The target is a GRAM domain-containing protein from a Candidatus Lokiarchaeota archaeon.

Target sequence: MPLFKKRTREIKQKFAGNDILLTSRGANFFGQESKGLGQIRGNGVLLLTNKELYFGMWTPKKDLKIPIVAIKSIENPKSFLGKSVLRKLLKINFINDGDDLDAAAWYVKDLVSWTQELEQLIRNIKNF

Starting minibinder sequence: MSEEDMEELRRLIQRAIRLVGRVLFTKISLKEFKEILKEQASLLKKMRKYDSPKYAKTIKDLRIIHRDLAKEYKEMQ

Modelled complex:
């Protein structure tokens, strides 16, 4: 299905100067704690590079950029912001642009790979 | 728009977005696809009673997505 393929290509090209480690076209966004009750959630592209975790929602077109250095911890809960699923989520605890502790979560198909790659990047930063 | 109207519109939009995600990113039967298109049409119709600059582009995008999905469904029959 060609829907969103052009936008995925444009997003990947934006990060062409970095090592792209993982991409998911259908990551299901469960929200961001700091955005409150009025936020819209949906599917989008989740992309991991050696420098940041990037999420771009298909509709509405919104994005979230989380530098690896801003990530404080990773969790795999079954719920986030009052929504639950049968499978565990990727939850990222991070310091946002306002210098506040924040969190965001997604459902992704290959949760183990996403968690392992993010943990490795965080460990590499802490060792330098 | 009242706060109640904004909340109802937000609920309609959120449901429509969720249905798009089910069609595109989960395994569904042809019967389920037909039922989703039917519900999506109903949601989009209900959205017409609201005039929201905040959500206008999102609603337009959802209408375009609906047309594309409906075309795909016809081609699969």
């Amino acid at each position: 299905m060609p829907l969103f393929k052009k936008r995925t290509r444009e997003i990947k090209q934006k990060f062409a100067g970095n090592d792209i480690l993982l991409t998911s076209r259908g990551a299901n966004f469960f929200g961001q704690e700091s955005k409150g009750l009025g936020q819209i959630r949906g599917n989008g592209v989740l992309l991991l590079t050696n420098k940041e975790l990037y999420f771009g929602m298909w509709t509405p077109k919104k994005d979230l950029k989380i530098p690896i250095v801003a990530i404080k911890s990773i969790e795999n809960p079954k719920s986030f912001l009052g929504k639950s699923v049968l499978r565990k989520l990727l939850k990222i605890n991070f310091i946002n642009d306002g210098d506040d502790l924040d969190a965001a979560a997604w459902y992704v198909k290959d949760l183990v790979s996403w968690t392992q790659e993010l943990e490795q990047l965080i460990r590499n930063i802490k060792n330098f | 728009m009242s706060e109640e109207d904004m909340e109802e519109l937000r609920r309609l939009i959120q449901r429509a977005i969720r249905l798009v995600g089910r069609v595109l990113f989960t395994k569904i039967s042809l019967k389920e696809f037909k039922e989703i298109l039917k519900e999506q049409a109903s949601l989009l119709k209900k959205m017409r009673k609201y005039d929201s600059p905040k959500y206008a582009k999102t609603i337009k995008d959802l209408r375009i997505i609906h047309r594309d999905l409906a075309k795909e469904y016809k081609e699969m029959q």

All structures, and all verdicts on whether a swap helps, harms or preserves binding, are computed rather than measured.

## Trial 1: Position 14

Is swapping Gln14 to Ile, on binder helix 1, a gain, a loss or neutral for binding?

A large predicted loss. Gln14 hydrogen-bonds to the backbone of target Arg41, which a hydrocarbon side chain cannot do, and the variant has no reliable placement on the target. The starting design remains the baseline.

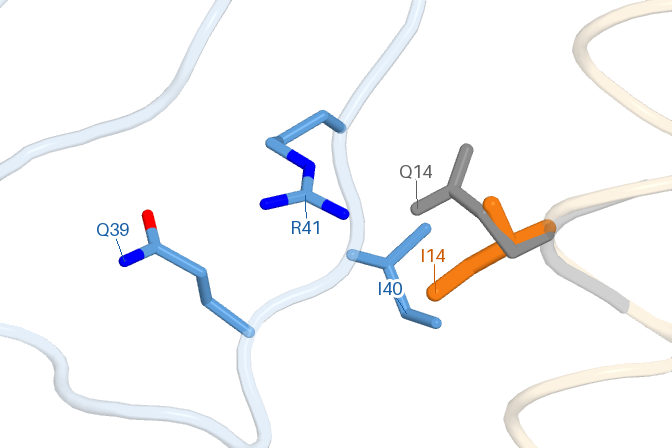
Gln14 to Ile, overlaid on the earlier pose, with the old side chain gray, the new one orange and target Gln39, Ile40 and Arg41 blue. The close-ups each come from a single predicted structure, whose polar contacts are dashed; only those that persist from model to model count as bonds in the text.

## Trial 2: Position 14

Would the binder bind better or worse after Gln14 to Lys?

Much worse, by prediction. No dependable bound arrangement emerges. Lysine can donate hydrogen bonds, but its longer, charged side chain is probably a poor substitute for the amide at the target's Arg41 backbone.

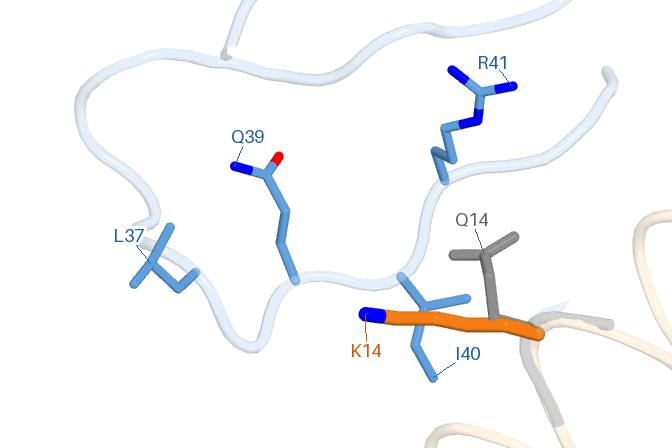
Gln14 to Lys, with target Leu37, Gln39, Ile40 and Arg41.

## Trial 3: Position 10

How does Arg10 to Glu, on helix 1, affect binding?

Very unfavourably, as modelled. Arg10 lies against target Gly38 and Ile40, whereas glutamate hardly reaches them. The shorter side chain may be responsible, though the charge also reverses.

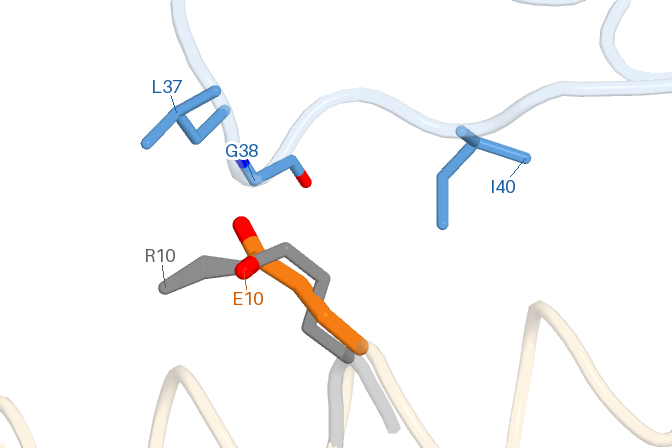
Arg10 to Glu, with target Leu37, Gly38 and Ile40.

## Trial 4: Position 68

Does Asp68 to Arg, on helix 3, count as a gain, a loss or neutral?

Neutral, in the prediction. Aspartate only grazes target Leu3, while arginine rests against it. The added contact seems to be worth little, and the swap is not kept.

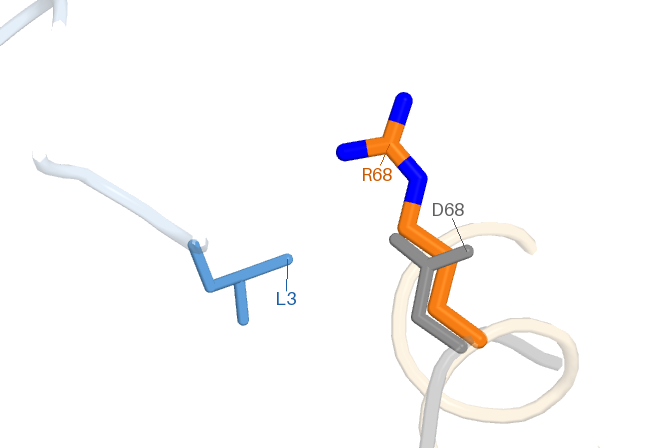
Asp68 to Arg, with target Leu3.

## Trial 5: Position 14

Should binding be better or worse after Gln14 to Trp?

It is expected to be far worse. The glutamine that bonds to target Arg41 is gone, and the variant cannot be placed with confidence. With branched, charged and aromatic replacements all faring badly, the site appears to need the amide's particular shape and polarity.

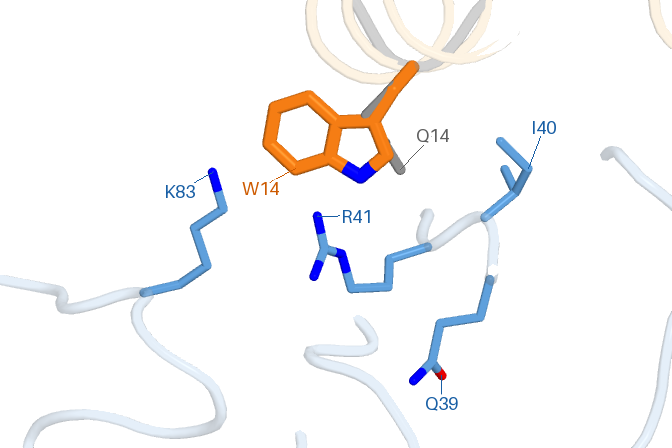
Gln14 to Trp, overlaid on the earlier pose, with target Gln39, Ile40, Arg41 and Lys83.

## Trial 6: Position 62

What is the effect of Leu62 to Glu, on helix 3?

Predicted binding suffers badly. Leu62 only brushes target Thr59, so its contacts do not explain why the variant lacks a convincing pose. Leucine may help hold the binder's helices together, a job poorly suited to a charged group.

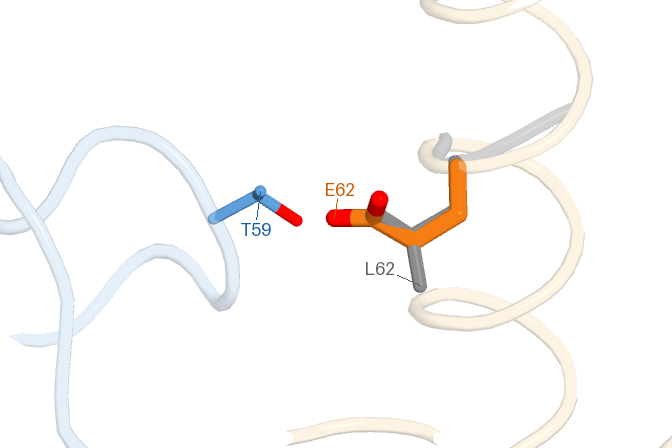
Leu62 to Glu, overlaid on the earlier pose, with target Thr59.

## Trial 7: Position 17

Is Ile17 to Asn, on helix 1, a gain, a loss or neutral?

A predicted gain. Isoleucine simply leans on target Thr59. Asparagine hydrogen-bonds to the backbones of target Arg41 and Thr59, sits against Gly42, and bonds to Asn43 through its own backbone. A small amide plausibly satisfies polar loop groups that isoleucine cannot.

The binder also shifts. Its Ile13, Val20 and Leu24 pick up target Ile40, Phe4 and Trp58 respectively, while Arg10 leaves target Gly38 and Leu24 leaves target Met1 and Leu3. This variant becomes the baseline.

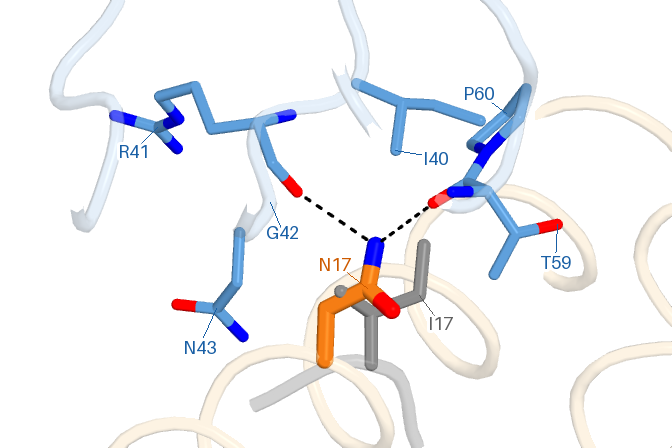
Ile17 to Asn, with target Arg41, Gly42, Asn43 and Thr59.

## Trial 8: Positions 20 and 62

Would the binder do better or worse with Val20 to His on helix 1 and Leu62 to Ile on helix 3?

Far worse, as computed. Histidine keeps valine's contact with target Phe4 and adds Trp58, but isoleucine mostly loses the packing that Leu62 now has with target Thr59. Either a polar ring among aromatics or the altered branching at position 62 could be at fault.

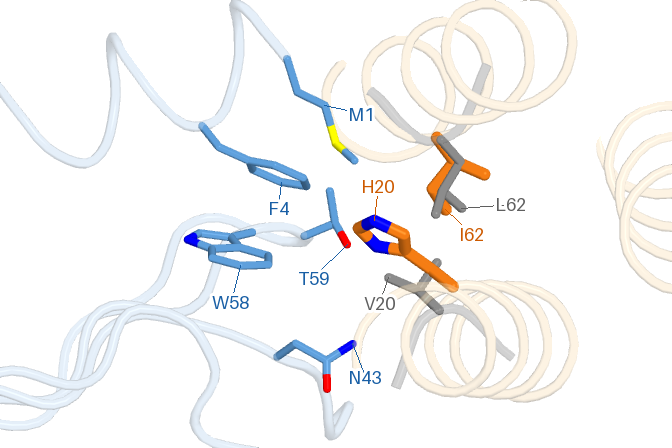
Val20 to His and Leu62 to Ile, with target Phe4, Trp58 and Thr59.

## Trial 9: Position 61

How does binding respond to Asp61 to Met, on helix 3?

It is predicted to fall sharply. In the baseline, Asp61 forms a salt bridge with target Arg7 and a hydrogen bond to Thr59. Methionine touches target Leu3 and Thr59 but makes neither polar link. Those links apparently outweigh the gains elsewhere, which include another hydrogen bond from binder Asn17 to target Thr59.

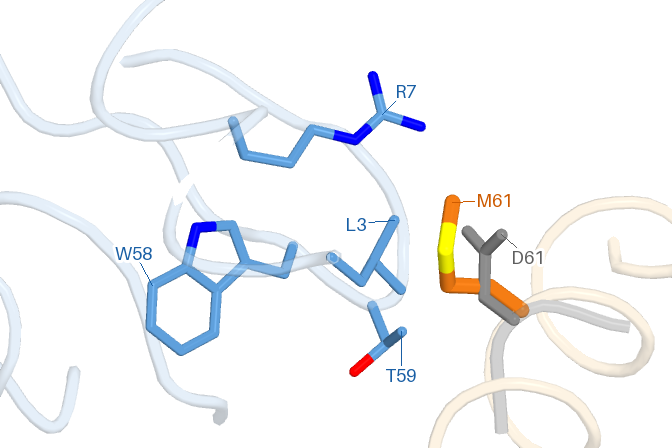
Asp61 to Met, with target Leu3, Arg7, Trp58 and Thr59.

## Trial 10: Positions 57 and 58

Do Lys57 to Tyr and Thr58 to Val, both on helix 3, amount to a gain, a loss or no change?

A heavy predicted loss. Lys57 sits near the similarly charged target Arg7, and Thr58 rests on target Pro60. Although the swaps remove that likely repulsion, the variant has no trustworthy pose, and neither swap can be blamed individually.

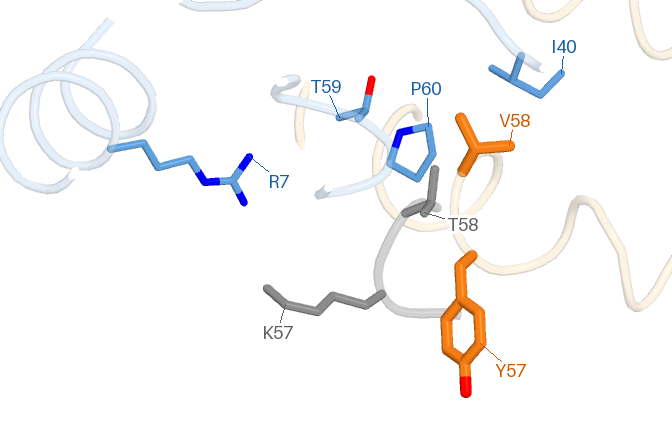
Lys57 to Tyr and Thr58 to Val, with target Arg7, Ile40, Thr59 and Pro60.

## Trial 11: Positions 14 and 18

Is binding better or worse after Gln14 to Lys and Arg18 to Leu, both on helix 1?

Much worse, the prediction says. Lysine bonds to the backbone of target Leu37 and touches Ile40, giving up glutamine's hold on Arg41. Leucine removes a positive charge near target Lys83 but scarcely contacts it. Since Lys14 also does badly alone, it is the likelier culprit.

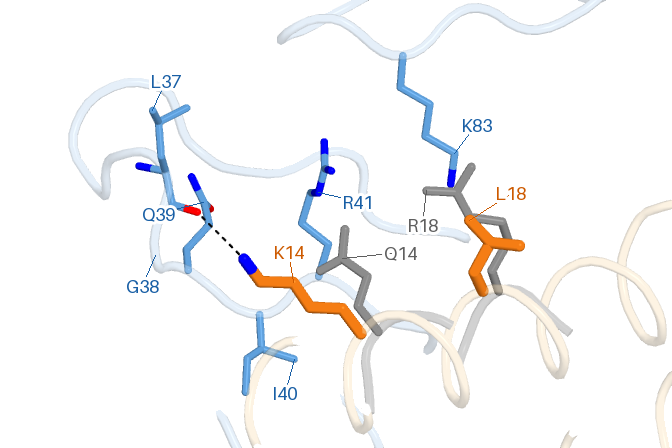
Gln14 to Lys and Arg18 to Leu, with target Leu37, Ile40, Arg41 and Lys83.

## Trial 12: Position 13

What does Ile13 to Val, on helix 1, do to binding?

Predicted binding improves. Both side chains meet target Ile40, and binder Arg10 regains its contact with target Gly38. Trimming one carbon may let the helix settle more comfortably against this loop. Val13 joins Asn17 in the baseline.

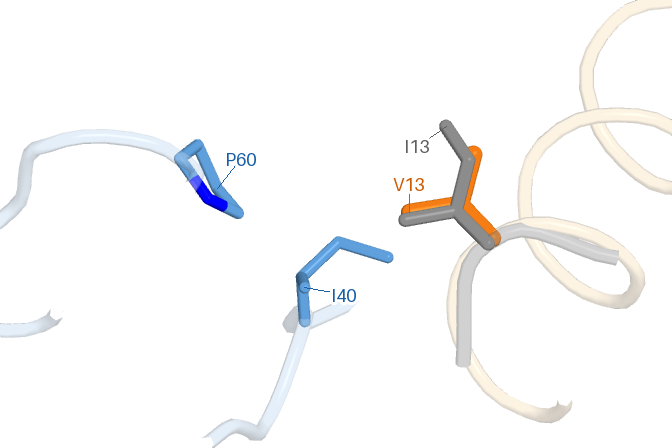
Ile13 to Val, with target Ile40 and Pro60.

## Trial 13: Position 8

Is Glu8 to Lys, on helix 1, a gain, a loss or neutral?

Neutral, as modelled. Neither residue makes lasting contact with the target, which probably explains why reversing the charge matters so little. The baseline keeps Glu8.

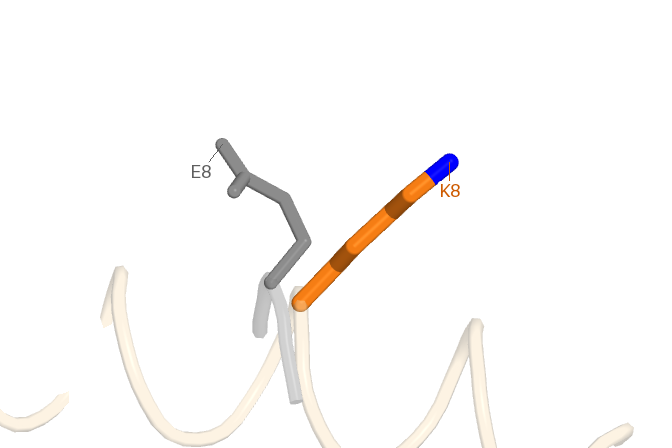
Glu8 to Lys, with no target residue near enough to draw.

## Trial 14: Position 61

Would the binder bind better or worse after Asp61 to Glu?

Far worse, by prediction. Aspartate's links to target Leu3, Arg7 and Thr59 give way to a hydrogen bond with the backbone of target Lys61. Binder Asn17 loses target Gly42 and Asn43, and binder Arg10 loses target Ile40. New contacts, such as binder Lys54 and Tyr55 with target Gly38, do not compensate. Charge is unchanged, so side-chain length seems to matter here.

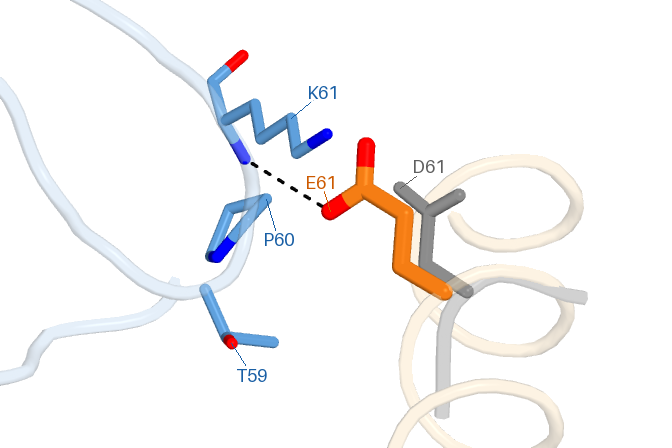
Asp61 to Glu, with the old binder overlaid on the new pose beside target Thr59, Pro60 and Lys61.

## Trial 15: Positions 18 and 57

What is the combined effect of Arg18 to Asp and Lys57 to Glu?

Favourable: computed binding improves. Asp18 replaces a like-charge encounter with target Lys83 by a salt bridge. Lys57 has no consistent partner in this baseline, whereas Glu57 forms salt bridges with target Arg7 and Lys61. Binder Ile65 also gains contact with target Leu3. Both acids plausibly complement the positive surface, though their contributions cannot be separated. Both enter the baseline.

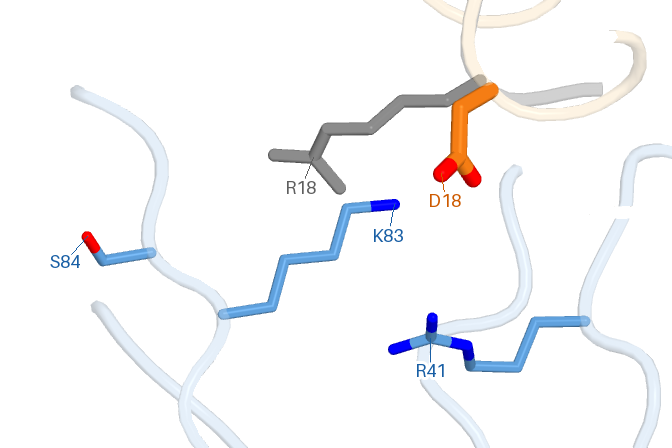
Arg18 to Asp, with target Arg41, Lys83 and Ser84.

## Trial 16: Positions 14 and 58

Are Gln14 to Lys and Thr58 to Ile together a gain, a loss or neutral?

A large predicted loss. Isoleucine preserves threonine's contact with target Pro60, but lysine loses the hydrogen bond and packing at target Arg41 and finds no stable replacement. Earlier trials point to Lys14, without clearing Ile58.

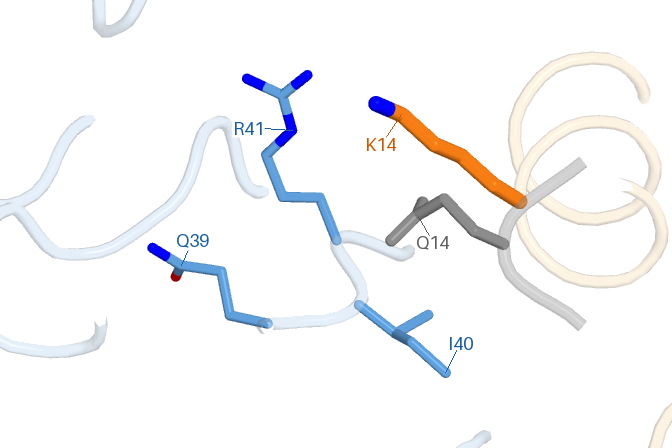
Gln14 to Lys, with target Gln39, Ile40 and Arg41.

## Trial 17: Position 55

Would binding be better or worse after Tyr55 to Phe, on helix 3?

Neither; it is predicted to be similar. Tyrosine skims target Ile40, and the ring makes fuller contact without its hydroxyl. That seems to add little, so Tyr55 stays.

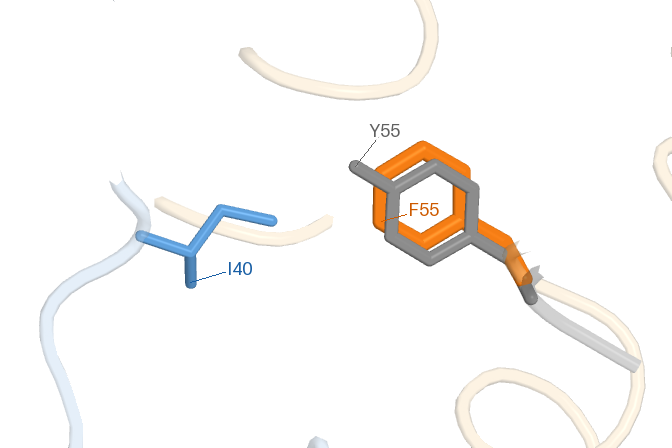
Tyr55 to Phe, with target Ile40.

## Trial 18: Position 53

How does Pro53 to Lys, on helix 3, affect binding?

Modelled binding is essentially unaltered. Neither residue engages the target consistently, so the new charge presumably has nothing to act on. The swap is not kept.

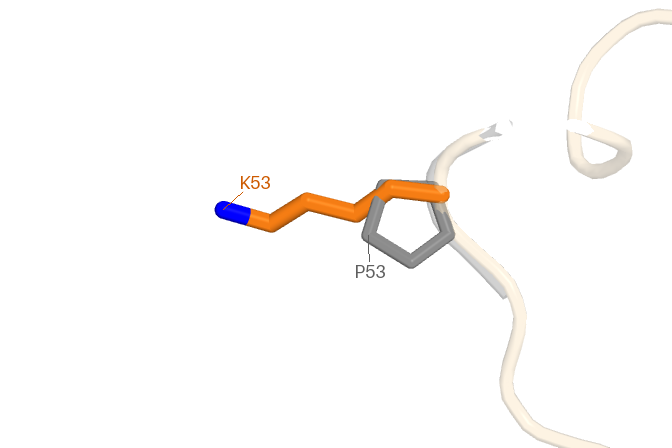
Pro53 to Lys, with no target residue near enough to draw.

## What the target wants

The best design comes from trial 15 and carries Ile13 to Val, Ile17 to Asn, Arg18 to Asp and Lys57 to Glu. It is predicted to bind far better than the start, with a confidently modelled interface.

Final sequence: MSEEDMEELRRLVQRANDLVGRVLFTKISLKEFKEILKEQASLLKKMRKYDSPKYAETIKDLRIIHRDLAKEYKEMQ

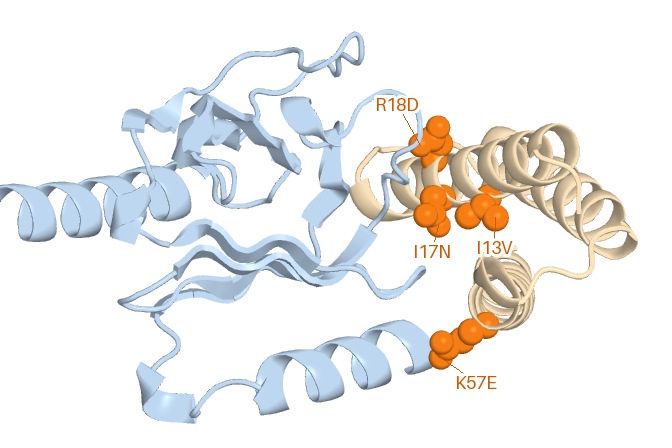
The final complex, with the target pale blue, the binder pale orange and the changed side chains as orange spheres.

On binder helix 1, the predictions favour amides that bond to the target's loop backbone: Gln14 to Arg41, and Asn17 to Arg41 and Thr59. Beside them, they favour a compact Val13 against target Ile40 and a long Arg10 across target Gly38 and Ile40.

They also favour acids opposite the target's positive residues. Binder Asp18 pairs with target Lys83, binder Glu57 with target Arg7 and Lys61, and the short binder Asp61 with target Arg7 and Thr59.

Nonpolar packing completes the modelled interface. Binder Val20, Leu24, Ile64, Ile65 and Leu69 cover target Met1, Leu3 and Phe4, while binder Phe25 reaches target Gly26 to Asn28, Asn43 and Tyr107, although most of these binder positions go untested.

The predictions argue against replacing Gln14, lengthening or neutralising Asp61, and placing glutamate at binder position 10 or 62. The paired swaps tried at positions 20 and 62, and at 57 and 58, are also disfavoured. Extra packing at 55 or 68, and charge changes at 8 or 53, bring little expected benefit.